# Side-chain replacements in a minibinder against a Cro-like repressor

The target, a Cro-like repressor: MCTSQVTFDYCKLRGRIVEKFGSQRAFADALKTSENQVSYKLNNKKKFEDREILHWCELLGIPDRDINLYFFTKSVQNV

The starting design, a 73-residue minibinder: SILNEKEHEELTKEVVEEAIRILRENDISEKDVKFFVFLLRRSLRTVYDRETLIREAEEFIPNFIAWVKFFNQ

This is the structural model for those sequences.
Amino acid sequence: MCTSQVTFDYCKLRGRIVEKFGSQRAFADALKTSENQVSYKLNNKKKFEDREILHWCELLGIPDRDINLYFFTKSVQNV
Amino acid sequence: SILNEKEHEELTKEVVEEAIRILRENDISEKDVKFFVFLLRRSLRTVYDRETLIREAEEFIPNFIAWVKFFNQ
């Protein structure tokens, strides 16, 4: 179970990256960025910029309707 | 209920205008308001069920506000 304080839950995004690219490193290469930059976004260390969200959706095949689900879903502790 | 193209455009405009008011009430910068309007319009583009469109917008707004405030801390 993913449990944390109020942060943003990127578990679906992590899963999609593995599904489409096999690894964060391979995905970072496709984005033409470093693996560290990908990791920072996925660990709530750095926010997504507007163009990044669209570019990630394009590469990962995420439909526009699912932007909220993949990028803006809060992680809330469940009982 | 299923929206036609004109109804979809009109409802989307209403929802976006309401979202803008809510974001401004929550002290969201104009840059981030514009960013959200862009994302919201894209996410609703293919949603033609009236009740679903409203519900999805209502869920997205607070998530985006929390996101902005989290990273501004």

The site combined a helical face of the target, including Asp50, Ile53, Leu54, Asp64, Arg65, Ile67 and Asn68, with loops carrying Val6 to Phe8, Asn44 to Phe48 and Phe72 to Lys74. The binder's second helix lay mainly against the helical face, and its third ran from target Arg65 across Phe72 toward the loops. All structures and binding effects here were computed, and none was tested by experiment.

## Around target Arg65 and Phe48

The first mutant combined Ser43 to Gly, in the binder's second helix, with Glu56 to Met, in its third. Ser43 had only grazed target Asp64 and Arg65, while Glu56 had formed a salt bridge with Arg65. The variant showed essentially unchanged predicted binding, and the starting design remained the running best. Gly43 stayed marginal, and Met56 packed against that arginine, so nonpolar contact may have compensated for the lost charge pair.

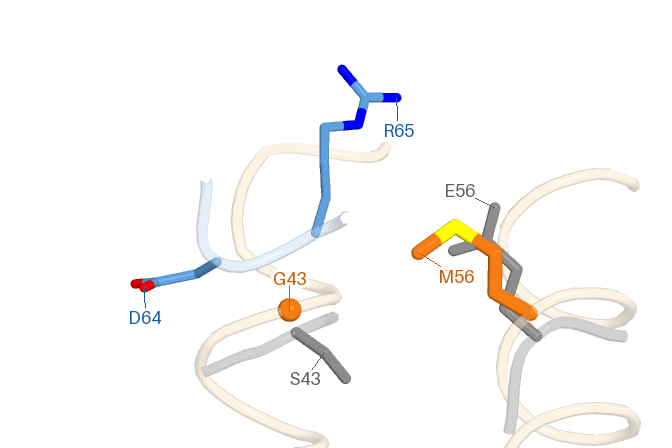
Binder Ser43 to Gly and Glu56 to Met near target Asp64 and Arg65, with old side chains gray, new ones orange and target residues blue. Only one of the repeated predictions is pictured each time, with dashes for its possible hydrogen bonds; only those that persist from model to model count as bonds in the text.

Next came Ile22 to Gln, in the first helix and without steady target contact, together with Trp67 to Tyr, in the third. Trp67 had rested on target Phe8, Lys47, Phe48 and Phe72. According to the prediction, this mutant bound better, and it became the running best. Tyr67 still packed on target Phe8, Lys47 and Phe72, and now hydrogen-bonded to the backbone of Phe48. A ring with a polar tip plausibly suited this aromatic patch bordered by backbone, although Gln22, still clear of the target, could have contributed indirectly.

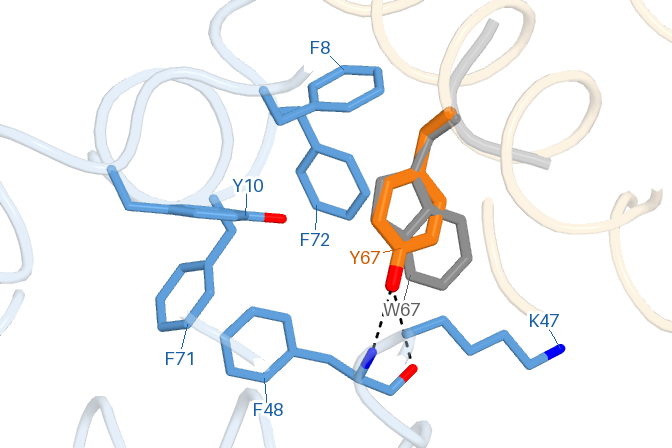
Binder Trp67 to Tyr among target Phe8, Tyr10, Lys47, Phe48, Phe71 and Phe72.

Arg24 to Lys changed another first-helix residue with no lasting target contact. Incorporating it was not expected to alter affinity appreciably, and it was not kept. The lysine preserved the charge and likewise stayed off the interface.

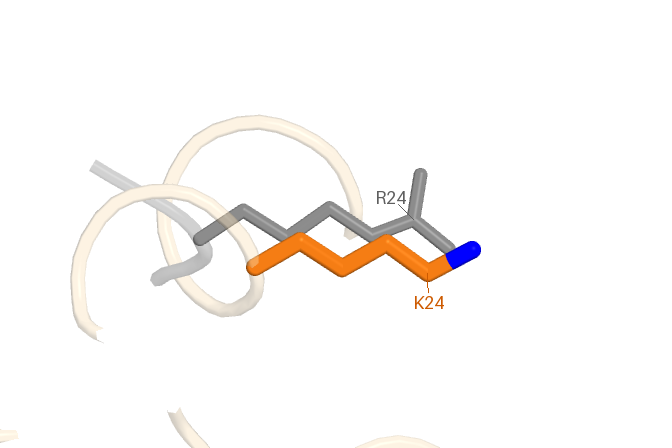
Binder Arg24 to Lys, with no target residue near enough to be drawn.

## The second helix and its neighbours

Leu39 to Ser was paired with Val47 to Phe. Leu39, in the second helix, had packed against target Ile67 and Phe72, and Val47, in the following loop, against target Arg65. With these replacements, predicted recognition deteriorated sharply, and both were dropped. Ser39 scarcely reached target Ile67 and no longer met Phe72. Phe47 still lay on target Arg65, but binder Glu56 lost its salt bridge there. A small polar residue probably left the hydrophobic patch poorly covered, though either replacement could have done harm.

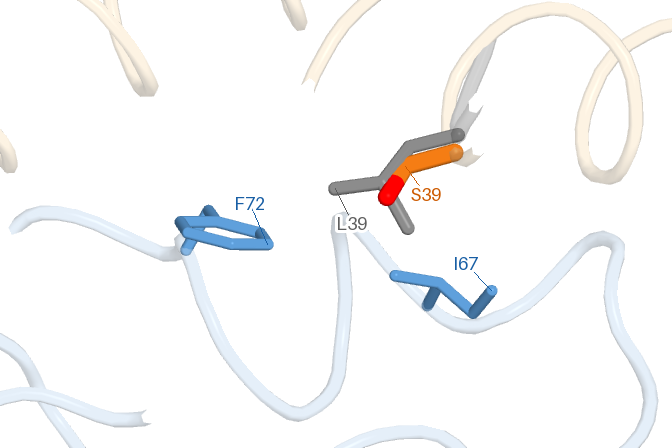
Binder Leu39 to Ser beside target Ile67 and Phe72.

The following mutant carried Phe35 to Arg and Tyr67 to Met. Phe35, in the second helix, had packed on target Asp50 and Ile53, and Tyr67 had supplied ring packing and the bond to target Phe48. Upon these replacements, the modelled complex formed about as readily, and the running best stood. Met67 retained contact with target Phe8 and Phe72. Arg35 sat near the like charge of target Lys47 but took over hydrogen bonding to the Phe48 backbone, perhaps offsetting the missing hydroxyl.

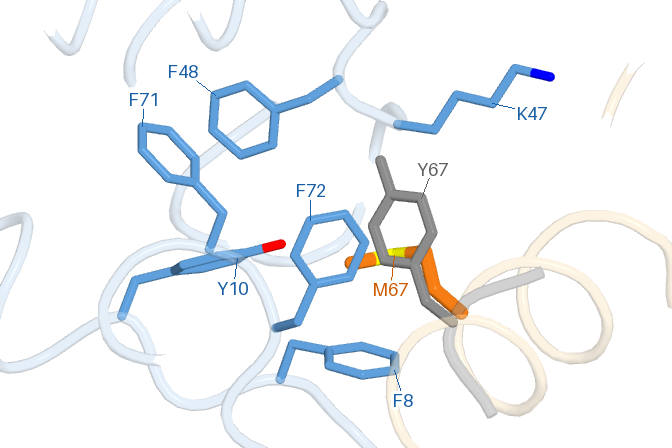
Binder Tyr67 to Met with target Phe8, Tyr10, Lys47, Phe48, Phe71 and Phe72.

Leu39 to Val then accompanied Asn63 to Tyr. While Leu39 had spanned target Ile67 and Phe72, Asn63, in the third helix, had hydrogen-bonded to target Asn68 and the Phe72 backbone and packed on Phe72 and Lys74. The variant showed greatly reduced predicted binding and was discarded. The binder shifted on the target: Val39 reached only Phe72, and Tyr63 bonded to the backbone of target Thr7 and Ser75. Contacts from binder Val47 and Glu56 to target Arg65 vanished. The new bonds apparently could not make up for the original fit.

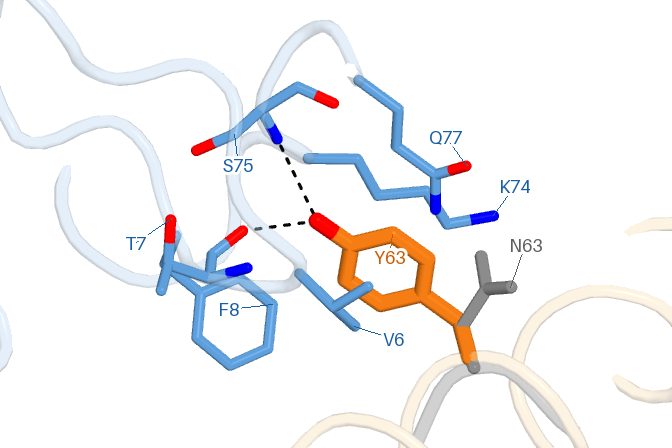
Binder Asn63 to Tyr, with the old binder laid onto the new pose, near target Val6, Thr7, Phe8, Lys74, Ser75 and Gln77.

## The third helix over target Asn68 and Lys74

Glu59 to Met altered a residue that had only brushed target Asn68. According to the prediction, this mutant bound much like the running best, which was retained. Met59 was just as peripheral, which probably explained why removing the charge mattered so little.

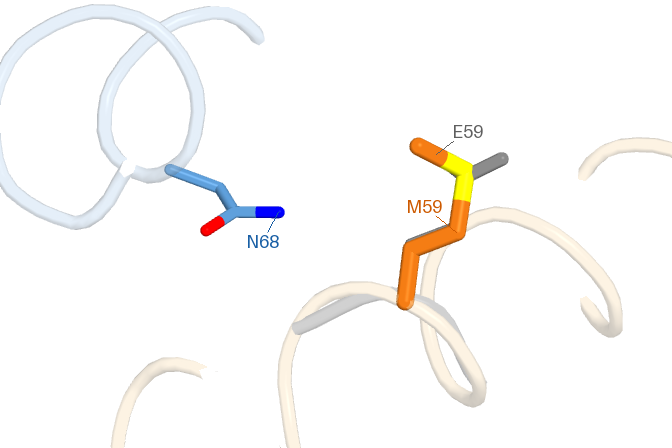
Binder Glu59 to Met near target Asn68.

Phe60 to Thr removed a ring that had lain against target Asn68 and Phe72. Incorporating it was predicted to reduce affinity severely, so Phe60 stayed. Thr60 packed on and hydrogen-bonded to target Asn68 but fell short of Phe72, and binder Asn63 lost its own bond to Asn68. A polar contact seemed a poor substitute for aromatic packing.

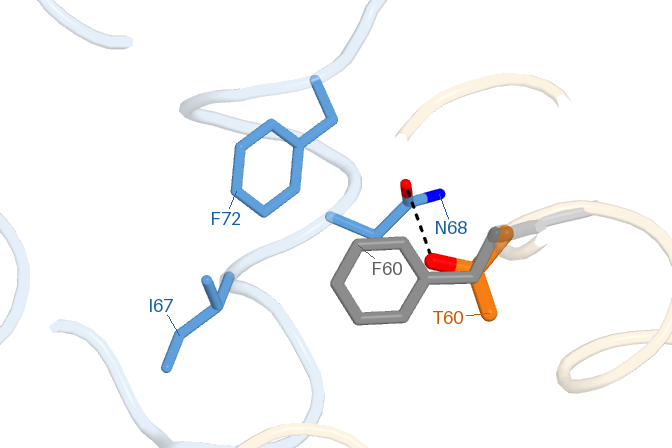
Binder Phe60 to Thr with target Ile67, Asn68 and Phe72.

Tyr48 to Arg, in the binder's loop, came with Pro62 to Asp, in the third helix. Neither old residue had touched the target consistently. With both made, predicted recognition improved, and this mutant became the running best. Arg48 made no steady contact, but Asp62 formed a salt bridge with target Lys74. Elsewhere, binder Lys31 paired with target Asp50, binder Asp32 paired with target Lys47, and binder Phe35 reached target Leu54. The gain could have come from these contacts, from removing a helix-disrupting proline, or indirectly from Arg48.

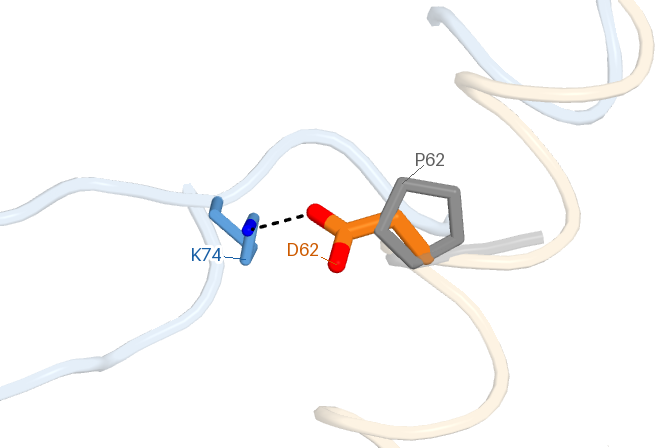
Binder Pro62 to Asp beside target Lys74.

Asp62 to Asn then neutralized the partner of target Lys74. Upon this replacement, the complex was predicted to form about as readily, and Asp62 was left in place. Asn62 made only glancing contact with the lysine. The salt bridge therefore seemed dispensable and was unlikely to explain the preceding gain by itself.

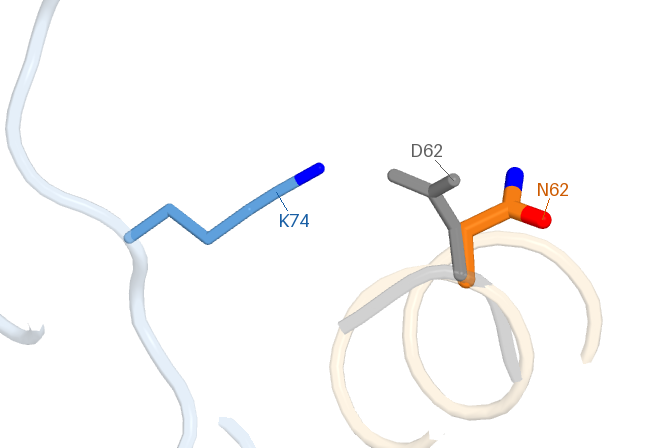
Binder Asp62 to Asn beside target Lys74.

## The flanks of the interface

Glu56 to Asp was combined with Phe71 to Met. Glu56 had paired with target Arg65, and binder Phe71, near the end of the third helix, had covered target Asn44, Lys46 and Lys47. The variant showed reduced predicted binding and was set aside. The shorter Asp56 hardly reached the arginine, and Met71 held only target Lys47, which lost its contacts with binder Asp32 and Tyr67. Diminished reach at either flank could have been responsible.

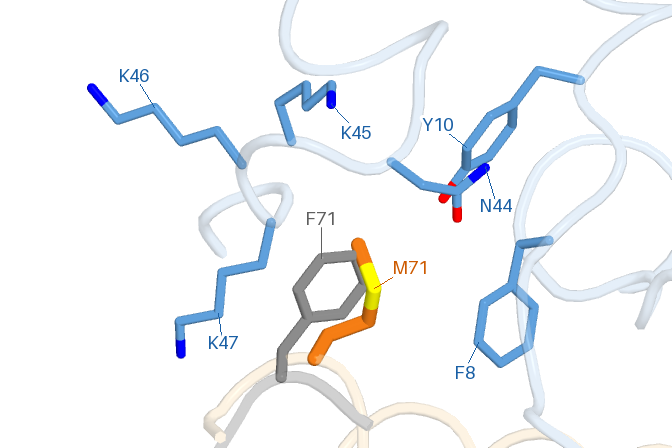
Binder Phe71 to Met with target Phe8, Tyr10, Asn44, Lys45, Lys46 and Lys47.

Another mutant joined Arg42 to Gln with Tyr67 to Phe. Arg42, in the second helix, had packed on target Asp64 and formed a salt bridge with it, and Tyr67 had bonded to the target's Phe48 backbone. According to the prediction, it bound worse than the running best, and neither replacement was adopted. Gln42 offered target Asp64 a neutral hydrogen bond, while Phe67 kept the ring packing without the backbone bond. Both polar attachments were probably weakened, but their separate costs were unresolved.

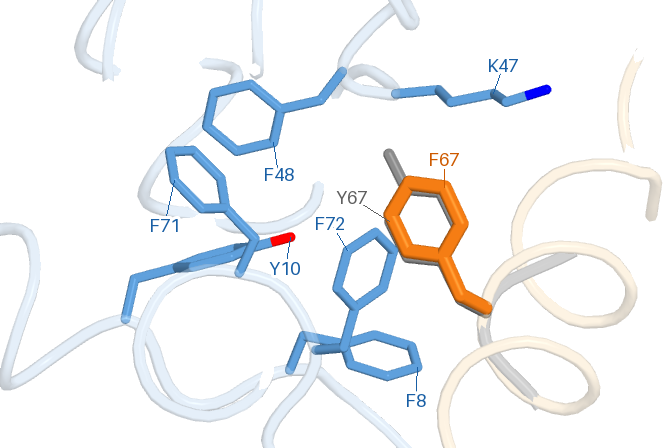
Binder Tyr67 to Phe among target Phe8, Tyr10, Lys47, Phe48, Phe71 and Phe72.

## The centre, at target Phe72

Asn63 to Tyr was now made alone, replacing the amide that had bonded to target Asn68 and the Phe72 backbone. Incorporating it was predicted to cut affinity drastically, and it was rejected. Tyr63 packed on target Phe72, Thr73 and Lys74 but made neither hydrogen bond. This replacement thus sufficed for a large loss without Val39, suggesting that the position needed a compact polar group.

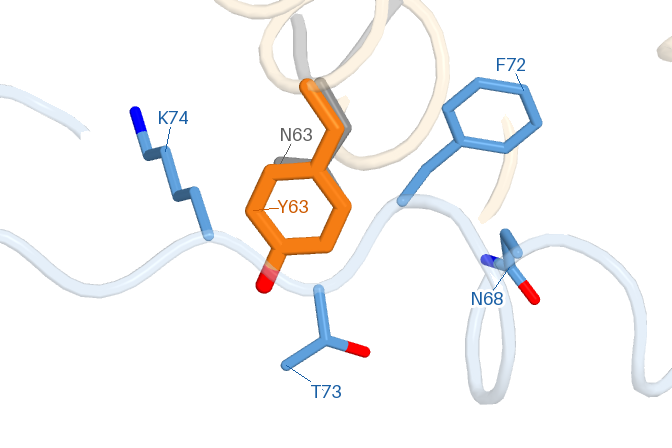
Binder Asn63 to Tyr with target Asn68, Phe72, Thr73 and Lys74.

Asn63 to Leu, at the same hydrogen-bonding position, was coupled with Phe71 to Trp, where the old ring had met target Asn44, Lys46 and Lys47. With these made, modelled recognition deteriorated greatly, and the running best was unchanged. Trp71 extended the packing to target Lys45. Leu63 lay on target Phe72 and Lys74 without hydrogen bonds, and binder Asp62 and Ala66 lost hold of Lys74. Given the result with Tyr63, the missing amide was the likelier cause.

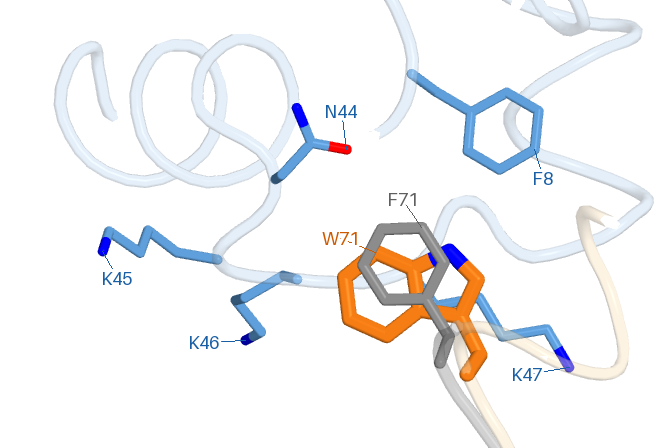
Binder Phe71 to Trp with target Phe8, Asn44, Lys45, Lys46 and Lys47.

Phe60 to Val again replaced the ring lying on target Asn68 and Phe72. Upon this replacement, the complex was computed to form far less readily, and it was not kept. Val60 touched only Asn68. Since nonpolar valine fared badly, as threonine had, hydrophobicity without the reach to target Phe72 seemed insufficient.

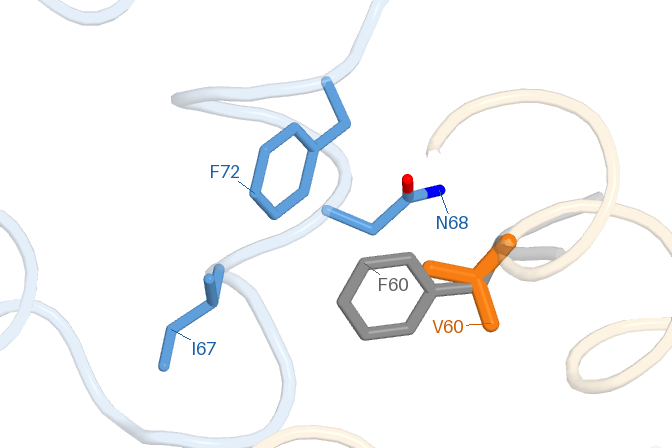
Binder Phe60 to Val with target Ile67, Asn68 and Phe72.

Phe60 to Asn was tried with Phe70 to Tyr. Phe60 had covered target Asn68 and Phe72, and Phe70, further along the helix, target Phe8 and Asn44. The variant showed much weaker predicted binding and was abandoned. Tyr70 preserved the old ring's contacts. Asn60 hydrogen-bonded to target Asn68 but missed Phe72, and binder Asn63 lost its bond to the Phe72 backbone. That pointed to position 60 again, although Tyr70 was never tested alone.

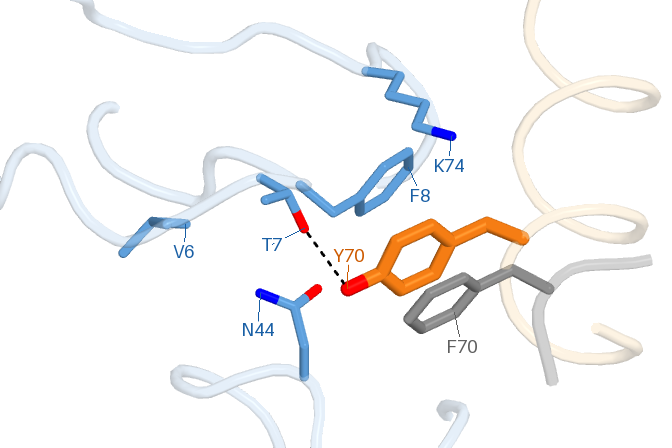
Binder Phe70 to Tyr with target Val6, Thr7, Phe8, Asn44 and Lys74.

## Both ends of the third helix

Glu56 to Tyr, at the salt bridge to target Arg65, came with binder Asn72 to Gln, which had no steady target partner. According to the prediction, this mutant bound worse, so the running best held. Tyr56 bonded to the backbone of target Arg65 and packed on Asn68, while Gln72 remained unengaged. Because Met56 had been tolerated, the lost charge was an incomplete explanation, and the ring may have fitted less well than a long, flexible chain.

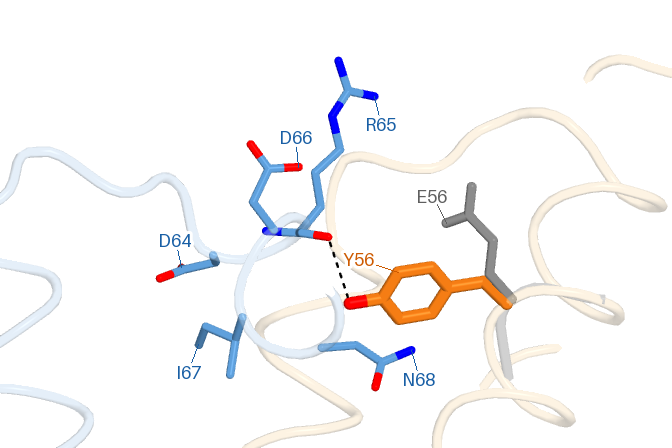
Binder Glu56 to Tyr with target Asp64, Arg65, Asp66, Ile67 and Asn68.

Phe71 to Trp was also made by itself, enlarging the ring that had lain on target Asn44, Lys46 and Lys47. Incorporating it was predicted to boost affinity, and it became the running best. Trp71 kept those contacts and added target Lys45, although binder Asp32 lost its salt bridge to target Lys47 and binder Phe70 left target Asn44. The broad indole probably covered this lysine-rich loop more fully. The result also implicated Leu63 in the loss seen earlier with Trp71.

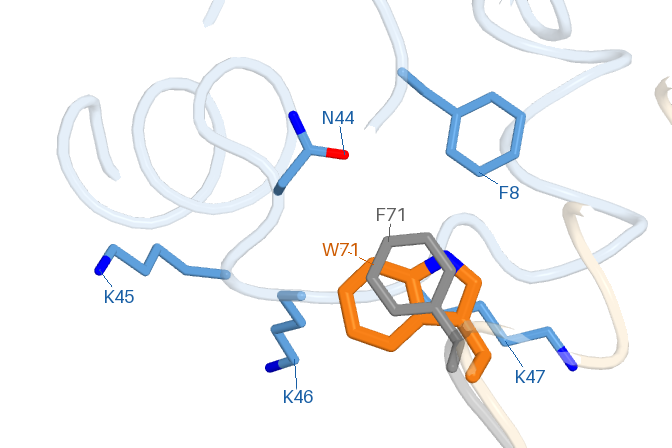
Binder Phe71 to Trp against target Phe8, Asn44, Lys45, Lys46 and Lys47.

## What the target wants from a binder

That last mutant was the best overall, carrying Ile22 to Gln, Tyr48 to Arg, Pro62 to Asp, Trp67 to Tyr and Phe71 to Trp. Its predicted binding was far better than that of the starting design, and its interface was modelled with confidence.

The final design: SILNEKEHEELTKEVVEEAIRQLRENDISEKDVKFFVFLLRRSLRTVRDRETLIREAEEFIDNFIAYVKFWNQ

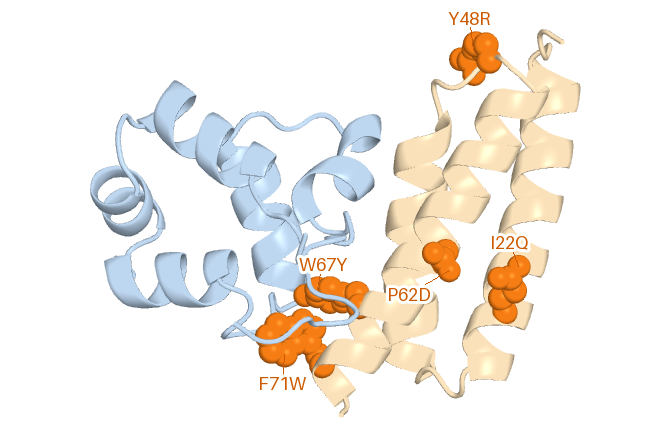
The final complex, with the target pale blue, the binder pale orange and side chains that differ from the start as orange spheres.

The predictions favored a hydrophobic collar around target Phe72, with an aromatic ring at binder position 60 and, on less direct evidence, leucine at 39. Beside it they favored asparagine at 63, bonding to target Asn68 and the Phe72 backbone. Every mutant that shortened position 39 or 60, or removed the amide at 63, suffered a large predicted loss, making these the changes to avoid.

Toward the target's loops, the models favored tryptophan at binder position 71 over the lysines and, more tentatively, tyrosine at 67 to combine packing with a bond to the Phe48 backbone. At the other flank, paired replacements suggested keeping binder Arg42 against target Asp64 and a long, flexible residue such as Glu56 against target Arg65. Charge at binder positions 59 and 62 mattered little to predicted binding, and added hydrogen bonds did not rescue mutants that had given up the central packing.